A binder at this site has to lay helices across a β-sheet on which greasy side chains sit among hydroxyls, charges and backbone polar groups. Covering such a surface displaces water, and any polar group buried along the way needs a new partner. The target is an ACT domain-containing protein from Candidatus Glassbacteria, and the binder is a 63-residue helical minibinder. All structures and binding outcomes here are computed rather than measured.

Target sequence: MAEYLVLSGIGPDKPGIARAISGEAYKAGCSIEDSRMAVLGGEFAILVLIGGERQAVELFAGKLKQLESETGLTLSMRYTKARPEFKVEKGVPYHLVVVGMDRTGIVFQVTELLSRHGINIGSLETEASHAPVTGTPMFRMTIAMEVPAEVPLRKVREGLAGLCDQLNMDFFLEARG

Starting binder: SEEEEALRRMKEAARGLLRRYYGRFSPVQKRIADKAFRAISRARTIDEVARILIKAIELIKAQ

In silico complex, binder last:
């Protein structure tokens, strides 16, 4: 039966961190099921899902102190029965559509507002057209995004409403199934 | 208690990383970091802390 271990690491970035972690996983007979990492200046953060037979995962877990010494990171491990989802940060997929005539600044201001709430944009598409009856120039922006569970959606809606009022635009924000 | 200690250590490491660069952040980046500080405080597992931090770094760098 497969066992899973989440390895989390934070600290100074230096060459060989990924090699050290993957090498010990390989030696133990584990696989790296998923990973995510980021660098900021001289700092490094990593999240790794380790999987394998119980004995293999236990051998890898026993290397925690060695890996801390070799990598210089603060490392911690947590056993898990279920495969954690690294790509979805417990966010709900949403679709935001903004429509109106004035396109000046709306892309920047909407994306800035979403960024302030910690919302990452998956895709952004814009489309220019003309209203069928009046011929009025129209602007449409569609954003696919994932809203983390900790984000108060009501606050996001209020911000969008205020922004769109200022720019004389309409918006629709709905969950995607 | 060892699990609580590991969570505490990871929170301190994550906050330390952000705090070290905070003075150099733009106003937008500071807002991202501020939200990350609050999310880290509420986190209940070490992998949540790492996930929050990685996402914050990604957003900060995208600015």
């Amino acid at each position: 039966m497969a066992e899973y271990l989440v390895l989390s690491g934070i600290g100074p970035d230096k060459p060989g961190i990924a090699r050290a972690i993957s090498g010990e996983a390989y030696k133990a007979g584990c696989s790296i099921e998923d990973s995510r990492m980021a660098v900021l200046g001289g700092e490094f953060a990593i999240l790794v899902l380790i999987g394998g037979e119980r004995q293999a995962v236990e051998l890898f877990a026993g290397k925690l102190k060695q890996l801390e010494s070799e990598t210089g990171l603060t490392l911690s491990m947590r056993y898990t029965k279920a495969r954690p989802e690294f790509k979805v940060e417990k966010g709900v997929p949403y679709h935001l559509v903004v429509v109106g005539m004035d396109r000046t600044g709306i892309v920047f201001q909407v994306t800035e507002l979403l960024s302030r709430h910690g919302i990452n944009i998956g895709s952004l598409e814009t489309e220019a057209s003309h209203a069928p009856v009046t011929g009025t120039p129209m602007f449409r922006m569609t954003i696919a995004m994932e809203v983390p569970a900790e984000v108060p959606l009501r606050k996001v809606r209020e911000g969008l409403a205020g922004l769109c009022d200022q720019l004389n635009m309409d918006f629709f924000l709905e969950a995607r199934g | 208690s060892e699990e609580e200690e590991a969570l505490r250590r990871m929170k301190e490491a994550a906050r330390g990383l952000l705090r070290r660069y905070y003075g150099r952040f733009s106003p937008v980046q500071k807002r991202i970091a501020d939200k990350a500080f609050r999310a880290i405080s509420r986190a209940r597992t070490i992998d949540e802390v790492a996930r929050i931090l990685i996402k914050a770094i990604e957003l900060i760098k995208a600015q």

Each trial mutates the incumbent, the best design so far, and is compared with it.

## Trial 1: D47->E

The D47->E variant is predicted to bind the target less strongly than the incumbent. In binder helix 3, D47 rests against target V6 and forms a salt bridge with target R78. Glutamate keeps the charge but adds a methylene, so reach may matter here, although the variant has no reliable pose to show how.

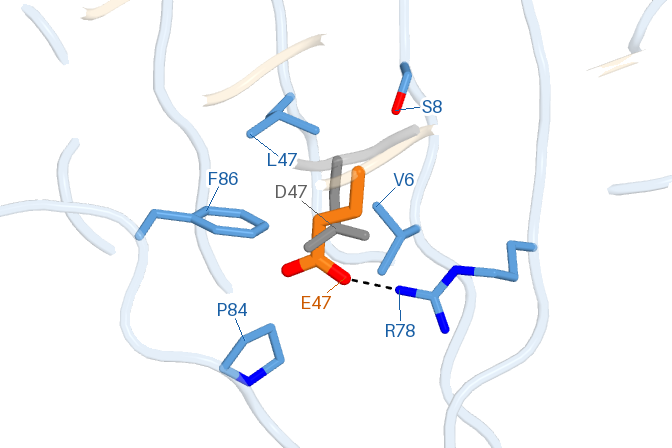
D47->E near target V6 and R78, with the old side chain gray, the new one orange and target residues blue. Throughout, dashed lines are the polar contacts of just the one model drawn; some don't hold up in repeat predictions, and the text doesn't count them.

## Trial 2: R31->E and A50->K

With R31->E and A50->K, predicted affinity falls sharply. R31, in binder helix 2, has no lasting target contact, whereas A50, in helix 3, sits against target L47. The variant cannot be placed with confidence. A long, charged lysine may not fit where a methyl group does, but this pair alone cannot assign the blame.

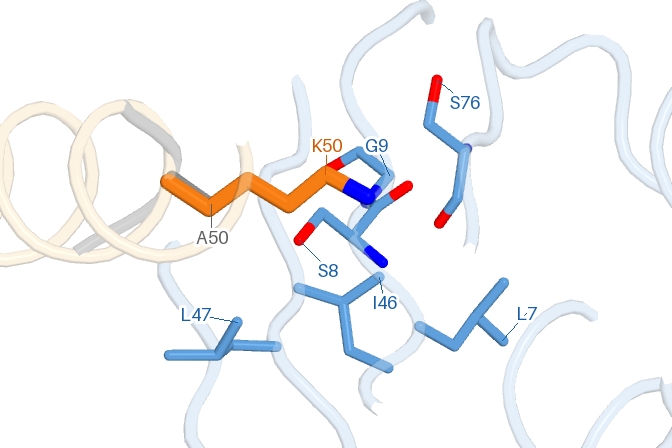
A50->K laid onto the earlier pose, near target S8, I46 and L47.

## Trial 3: R31->E

The R31->E variant is predicted to be about as good a binder as the incumbent, which stays. Neither side chain engages the target consistently. Since this charge reversal is tolerated, A50->K is the likely cause of the loss in trial 2.

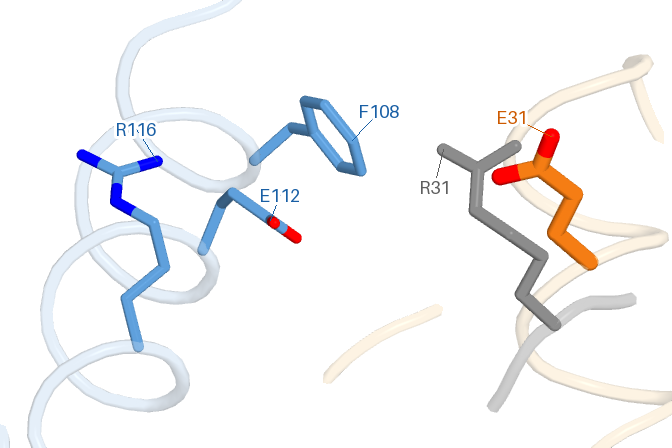
R31->E with target F108, E112 and R116.

## Trial 4: A13->I

Set against the incumbent, A13->I underperforms in predicted binding. A13, in binder helix 1, nestles against target I10 and T74, and no dependable pose emerges with isoleucine. A larger, β-branched side chain may crowd this contact, and it also suits a helix less well than alanine.

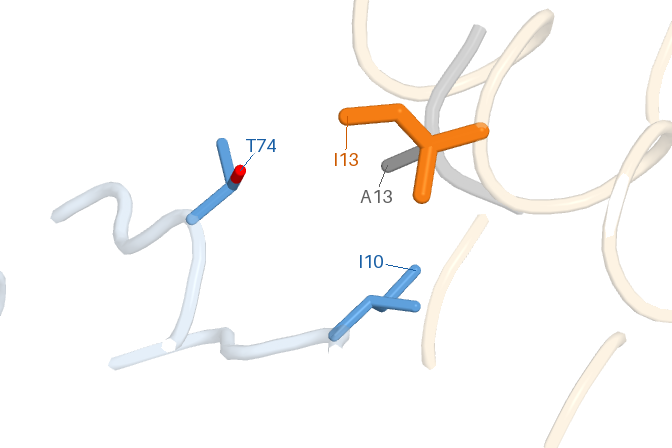
A13->I beside target I10 and T74.

## Trial 5: R20->F

Variant R20->F is modelled as a weaker binder. R20, in binder helix 1, forms a salt bridge with target E43. The variant's pose is uncertain, but a phenyl ring cannot replace that charge pairing, which plausibly accounts for the loss.

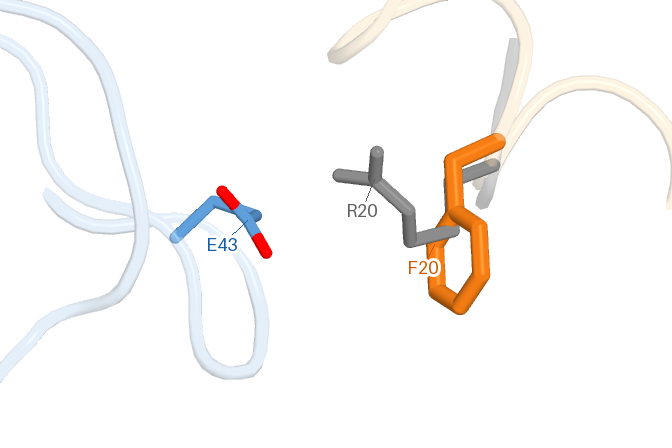
R20->F beside target E43.

## Trial 6: A13->V and I57->K

With the incumbent as the baseline, A13->V and I57->K greatly lower predicted affinity. Valine again puts a branched side chain where alanine meets target I10 and T74. Lysine brings a charge to helix 3 where I57 covers the nonpolar target residues A38 and L40. Either could be harmful, and no trustworthy pose or single mutation separates them.

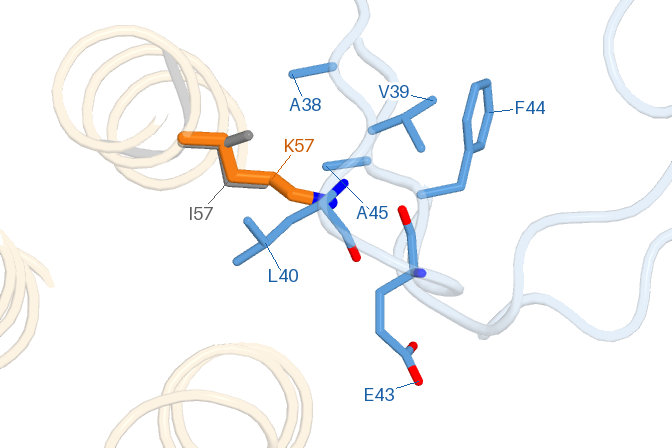
I57->K laid onto the earlier pose, near target A38, V39 and L40.

## Trial 7: Y21->F and K55->R

The variant carrying Y21->F and K55->R is predicted to bind more strongly and becomes the incumbent. In binder helix 1, F21 keeps the tyrosine's packing against target L40, G41 and E43 but lacks its hydrogen bond to the G42 backbone, so that bond appears dispensable. In helix 3, K55 only grazes target E89 and N120, and R55 only grazes R36. The contacts do not explain the gain, and neither mutation can be credited alone.

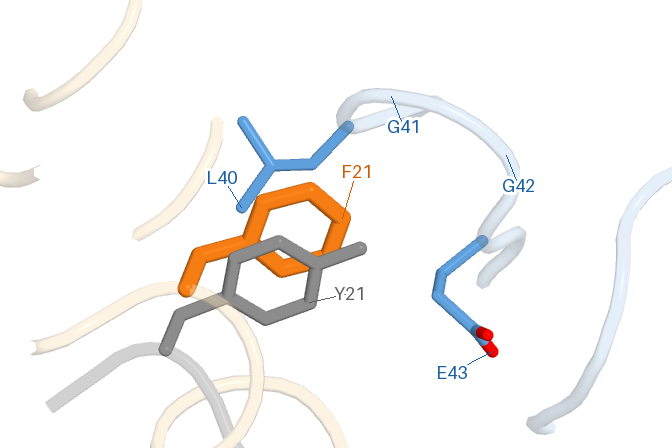
Y21->F beside target L40, G41, G42 and E43.

## Trial 8: I54->Q

When the binder takes I54->Q, its predicted affinity falls. I54, in helix 3, lies across target R36, M37, A38, A45 and I46. The variant yields no convincing pose. Glutamine probably fills this largely nonpolar patch less well and buries an amide without a partner.

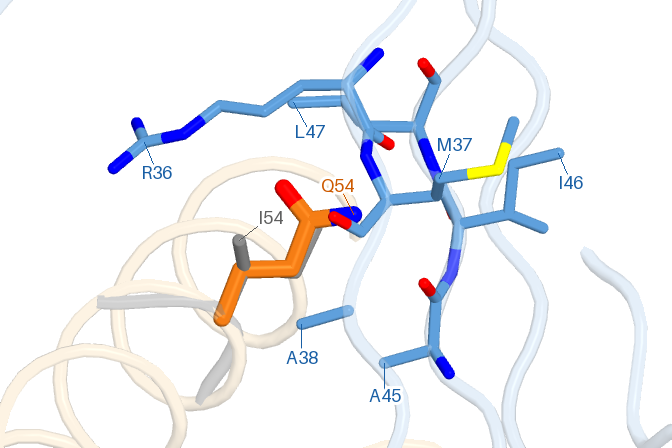
I54->Q laid onto the earlier pose, near target R36, M37, A38 and A45.

## Trial 9: R20->F and E58->R

The variant with R20->F and E58->R is predicted to be a far worse binder than the incumbent. Two salt bridges are removed, from binder R20 to target E43 and from binder E58, in helix 3, to target R36. The new arginine may also repel R36, though the pose is unresolved. R20->F is already unfavorable in trial 5, and E58->R may add to that, but it is not tested alone.

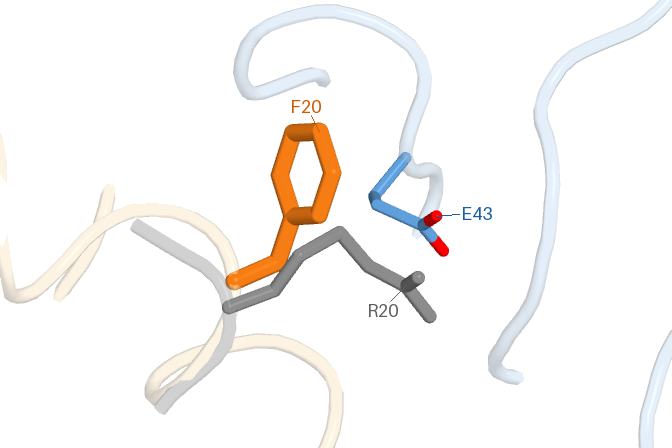
R20->F laid onto the earlier pose, beside target E43.

## Trial 10: D47->E

Tried on the current incumbent, D47->E again underperforms in predicted binding. This time a pose is available: the glutamate keeps the contact with target V6 and the salt bridge to R78, and also touches target L47 and F86. These contacts do not explain the loss. The shorter aspartate may simply hold the same charge with less strain.

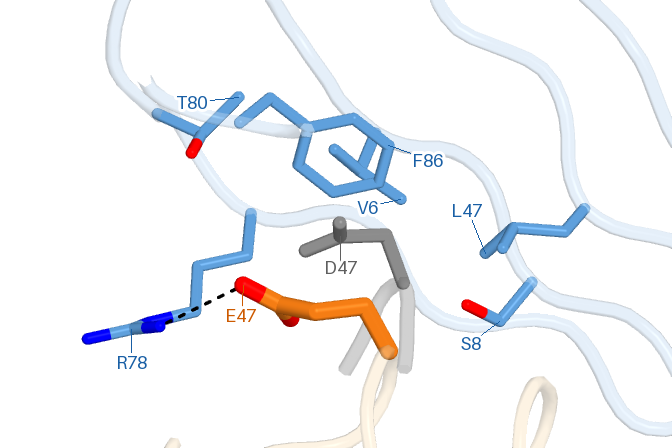
D47->E among target V6, L47, R78 and F86.

## Trial 11: R51->E

Variant R51->E is modelled as an improved binder and is carried forward. R51, in binder helix 3, merely brushes target R36, L47 and F86. Glutamate forms a salt bridge with R36, packs against target K87 and hydrogen bonds to its backbone. Binder I46 also gains packing and a backbone hydrogen bond with target S8. An acid likely suits the two basic neighbors better than another positive charge.

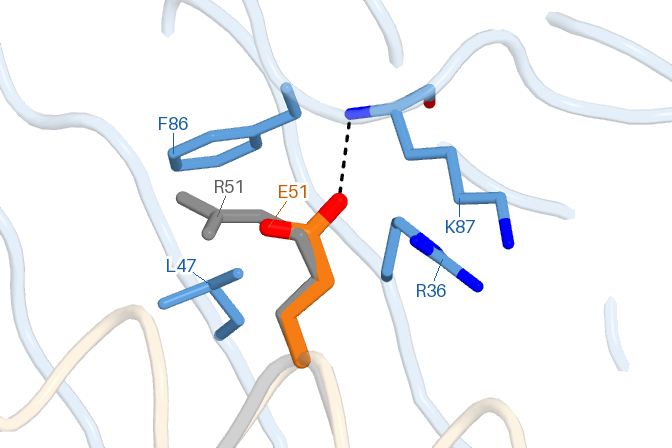
R51->E near target R36, F86 and K87, with the old binder laid onto the new pose.

## Trial 12: M10->Q

Relative to the incumbent, M10->Q greatly raises predicted affinity and is kept. M10, in binder helix 1, lies over target S8, G9, I10, T74 and S76. Glutamine covers less of that surface, but hydrogen bonds to both serine side chains and to the S8 backbone. Its amide probably satisfies polar groups that methionine only covers.

Elsewhere, binder R9 gains a hydrogen bond to the target L75 backbone, binder I46 reaches target V6, and binder D47 reaches target L47. The backbone hydrogen bond between binder I46 and target S8 is lost, as is the contact of binder I54 with target I46.

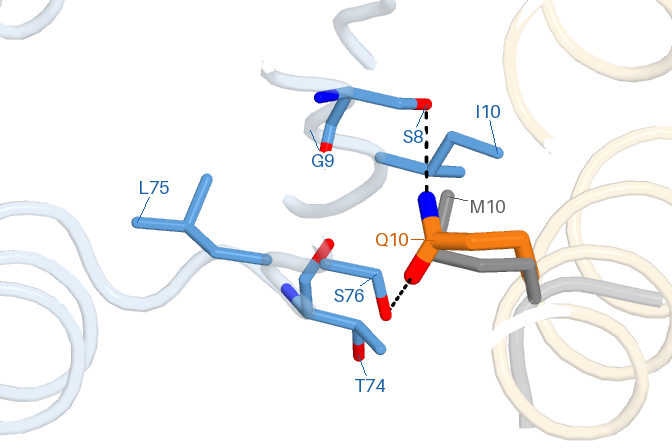
M10->Q among target S8, I10, T74 and S76.

## Trial 13: A50->P

The A50->P variant is predicted to bind much less strongly than the incumbent. Proline still touches target L47 and now meets S8 as well. Binder Q10 loses both hydrogen bonds to S8 and gains one to the target T74 backbone, while binder R9 loses its bond to target L75. The ring may intrude on the serine network or distort helix 3. Together with the lysine result, this suggests little room beyond alanine.

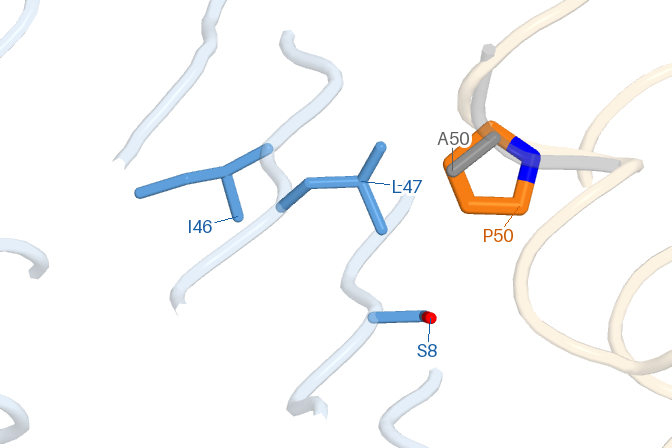
A50->P beside target S8, I46 and L47.

## Trial 14: R9->H

With R9->H in the binder, predicted affinity falls. From helix 1, R9 forms a salt bridge with target E68, leans on T74 and hydrogen bonds to the L75 backbone. Histidine, shorter and mostly neutral, maintains none of these. Binder Q10 also trades its bond to the target S8 backbone for one to T74. The position seems to need arginine's length and charge.

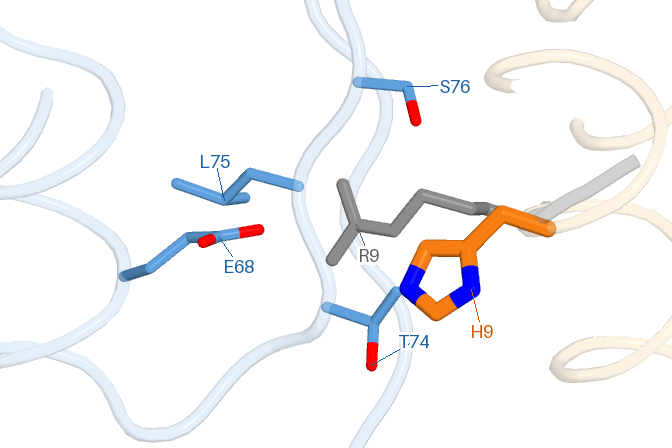
R9->H near target E68, T74 and L75.

## Trial 15: E51->A

The E51->A variant is predicted to be a worse binder than the incumbent. In the incumbent, E51 contacts target F86 and K87 and bonds to the K87 backbone, though its R36 salt bridge is no longer seen. Alanine only skims target R36 and L47. Binder E58 regains a salt bridge to R36, but Q10 again shifts a backbone bond from target S8 to T74. The benefit of E51 thus appears to involve its own contacts, beyond the removal of arginine.

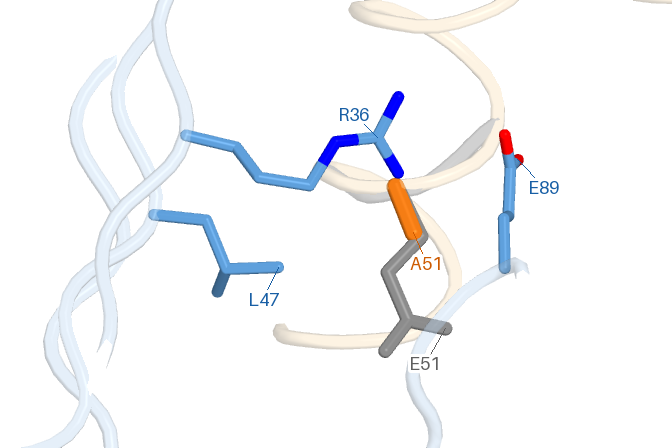
E51->A near target R36, L47 and E89, with the old binder laid onto the new pose.

## Trial 16: F25->H

Compared with the incumbent, F25->H underperforms in predicted binding. F25, in a binder loop, rests on target L40, and histidine does not hold that contact. Binder R55 gains a hydrogen bond to the target K87 backbone, while binder D47 loses touch with target L47. The smaller, more polar ring is probably a poorer cover for leucine.

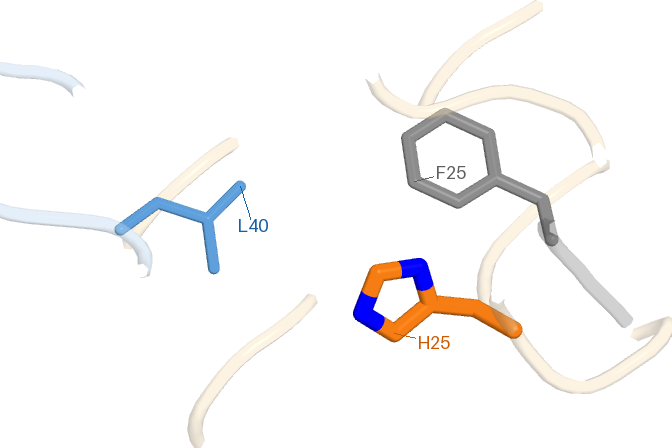
F25->H beside target L40.

## What the target wants

The best design comes from trial 12 and carries M10->Q, Y21->F, R51->E and K55->R. It is predicted to bind far better than the start, with a confidently modelled interface.

Final binder: SEEEEALRRQKEAARGLLRRFYGRFSPVQKRIADKAFRAISRARTIDEVAEILIRAIELIKAQ

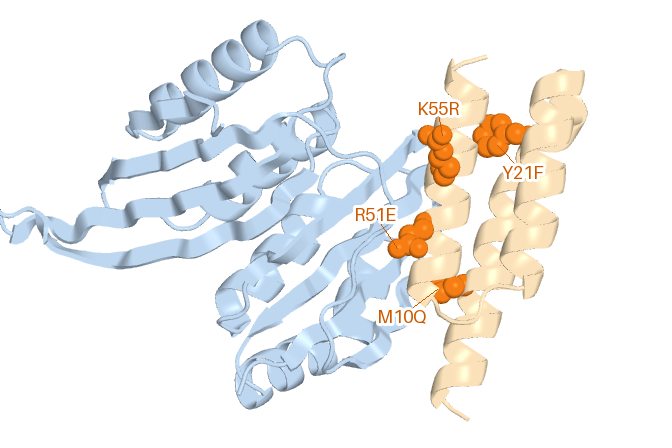
The final complex, with the target pale blue, the binder pale orange and side chains that differ from the start as orange spheres.

The predictions favor a binder that matches this sheet patch by patch. At binder position 10, glutamine pairs with target S8 and S76. Nonpolar binder residues L17, F21, F25 and I57 surround target L40, while L53 and I54 cover the patch around target A45, and binder I46 spans the strands bearing target V6 and M77.

Around this core, the models favor arginines at binder positions 9 and 20 for target E68 and E43, aspartate at 47 for target R78, and glutamate at 51 for the target K87 backbone. Binder positions 13 and 50 appear best left as alanine, while 31 tolerates charge reversal. The predictions argue against bulk at those alanines, polar replacements on the nonpolar patches, lengthening D47, and removing the arginines that reach the target's acids.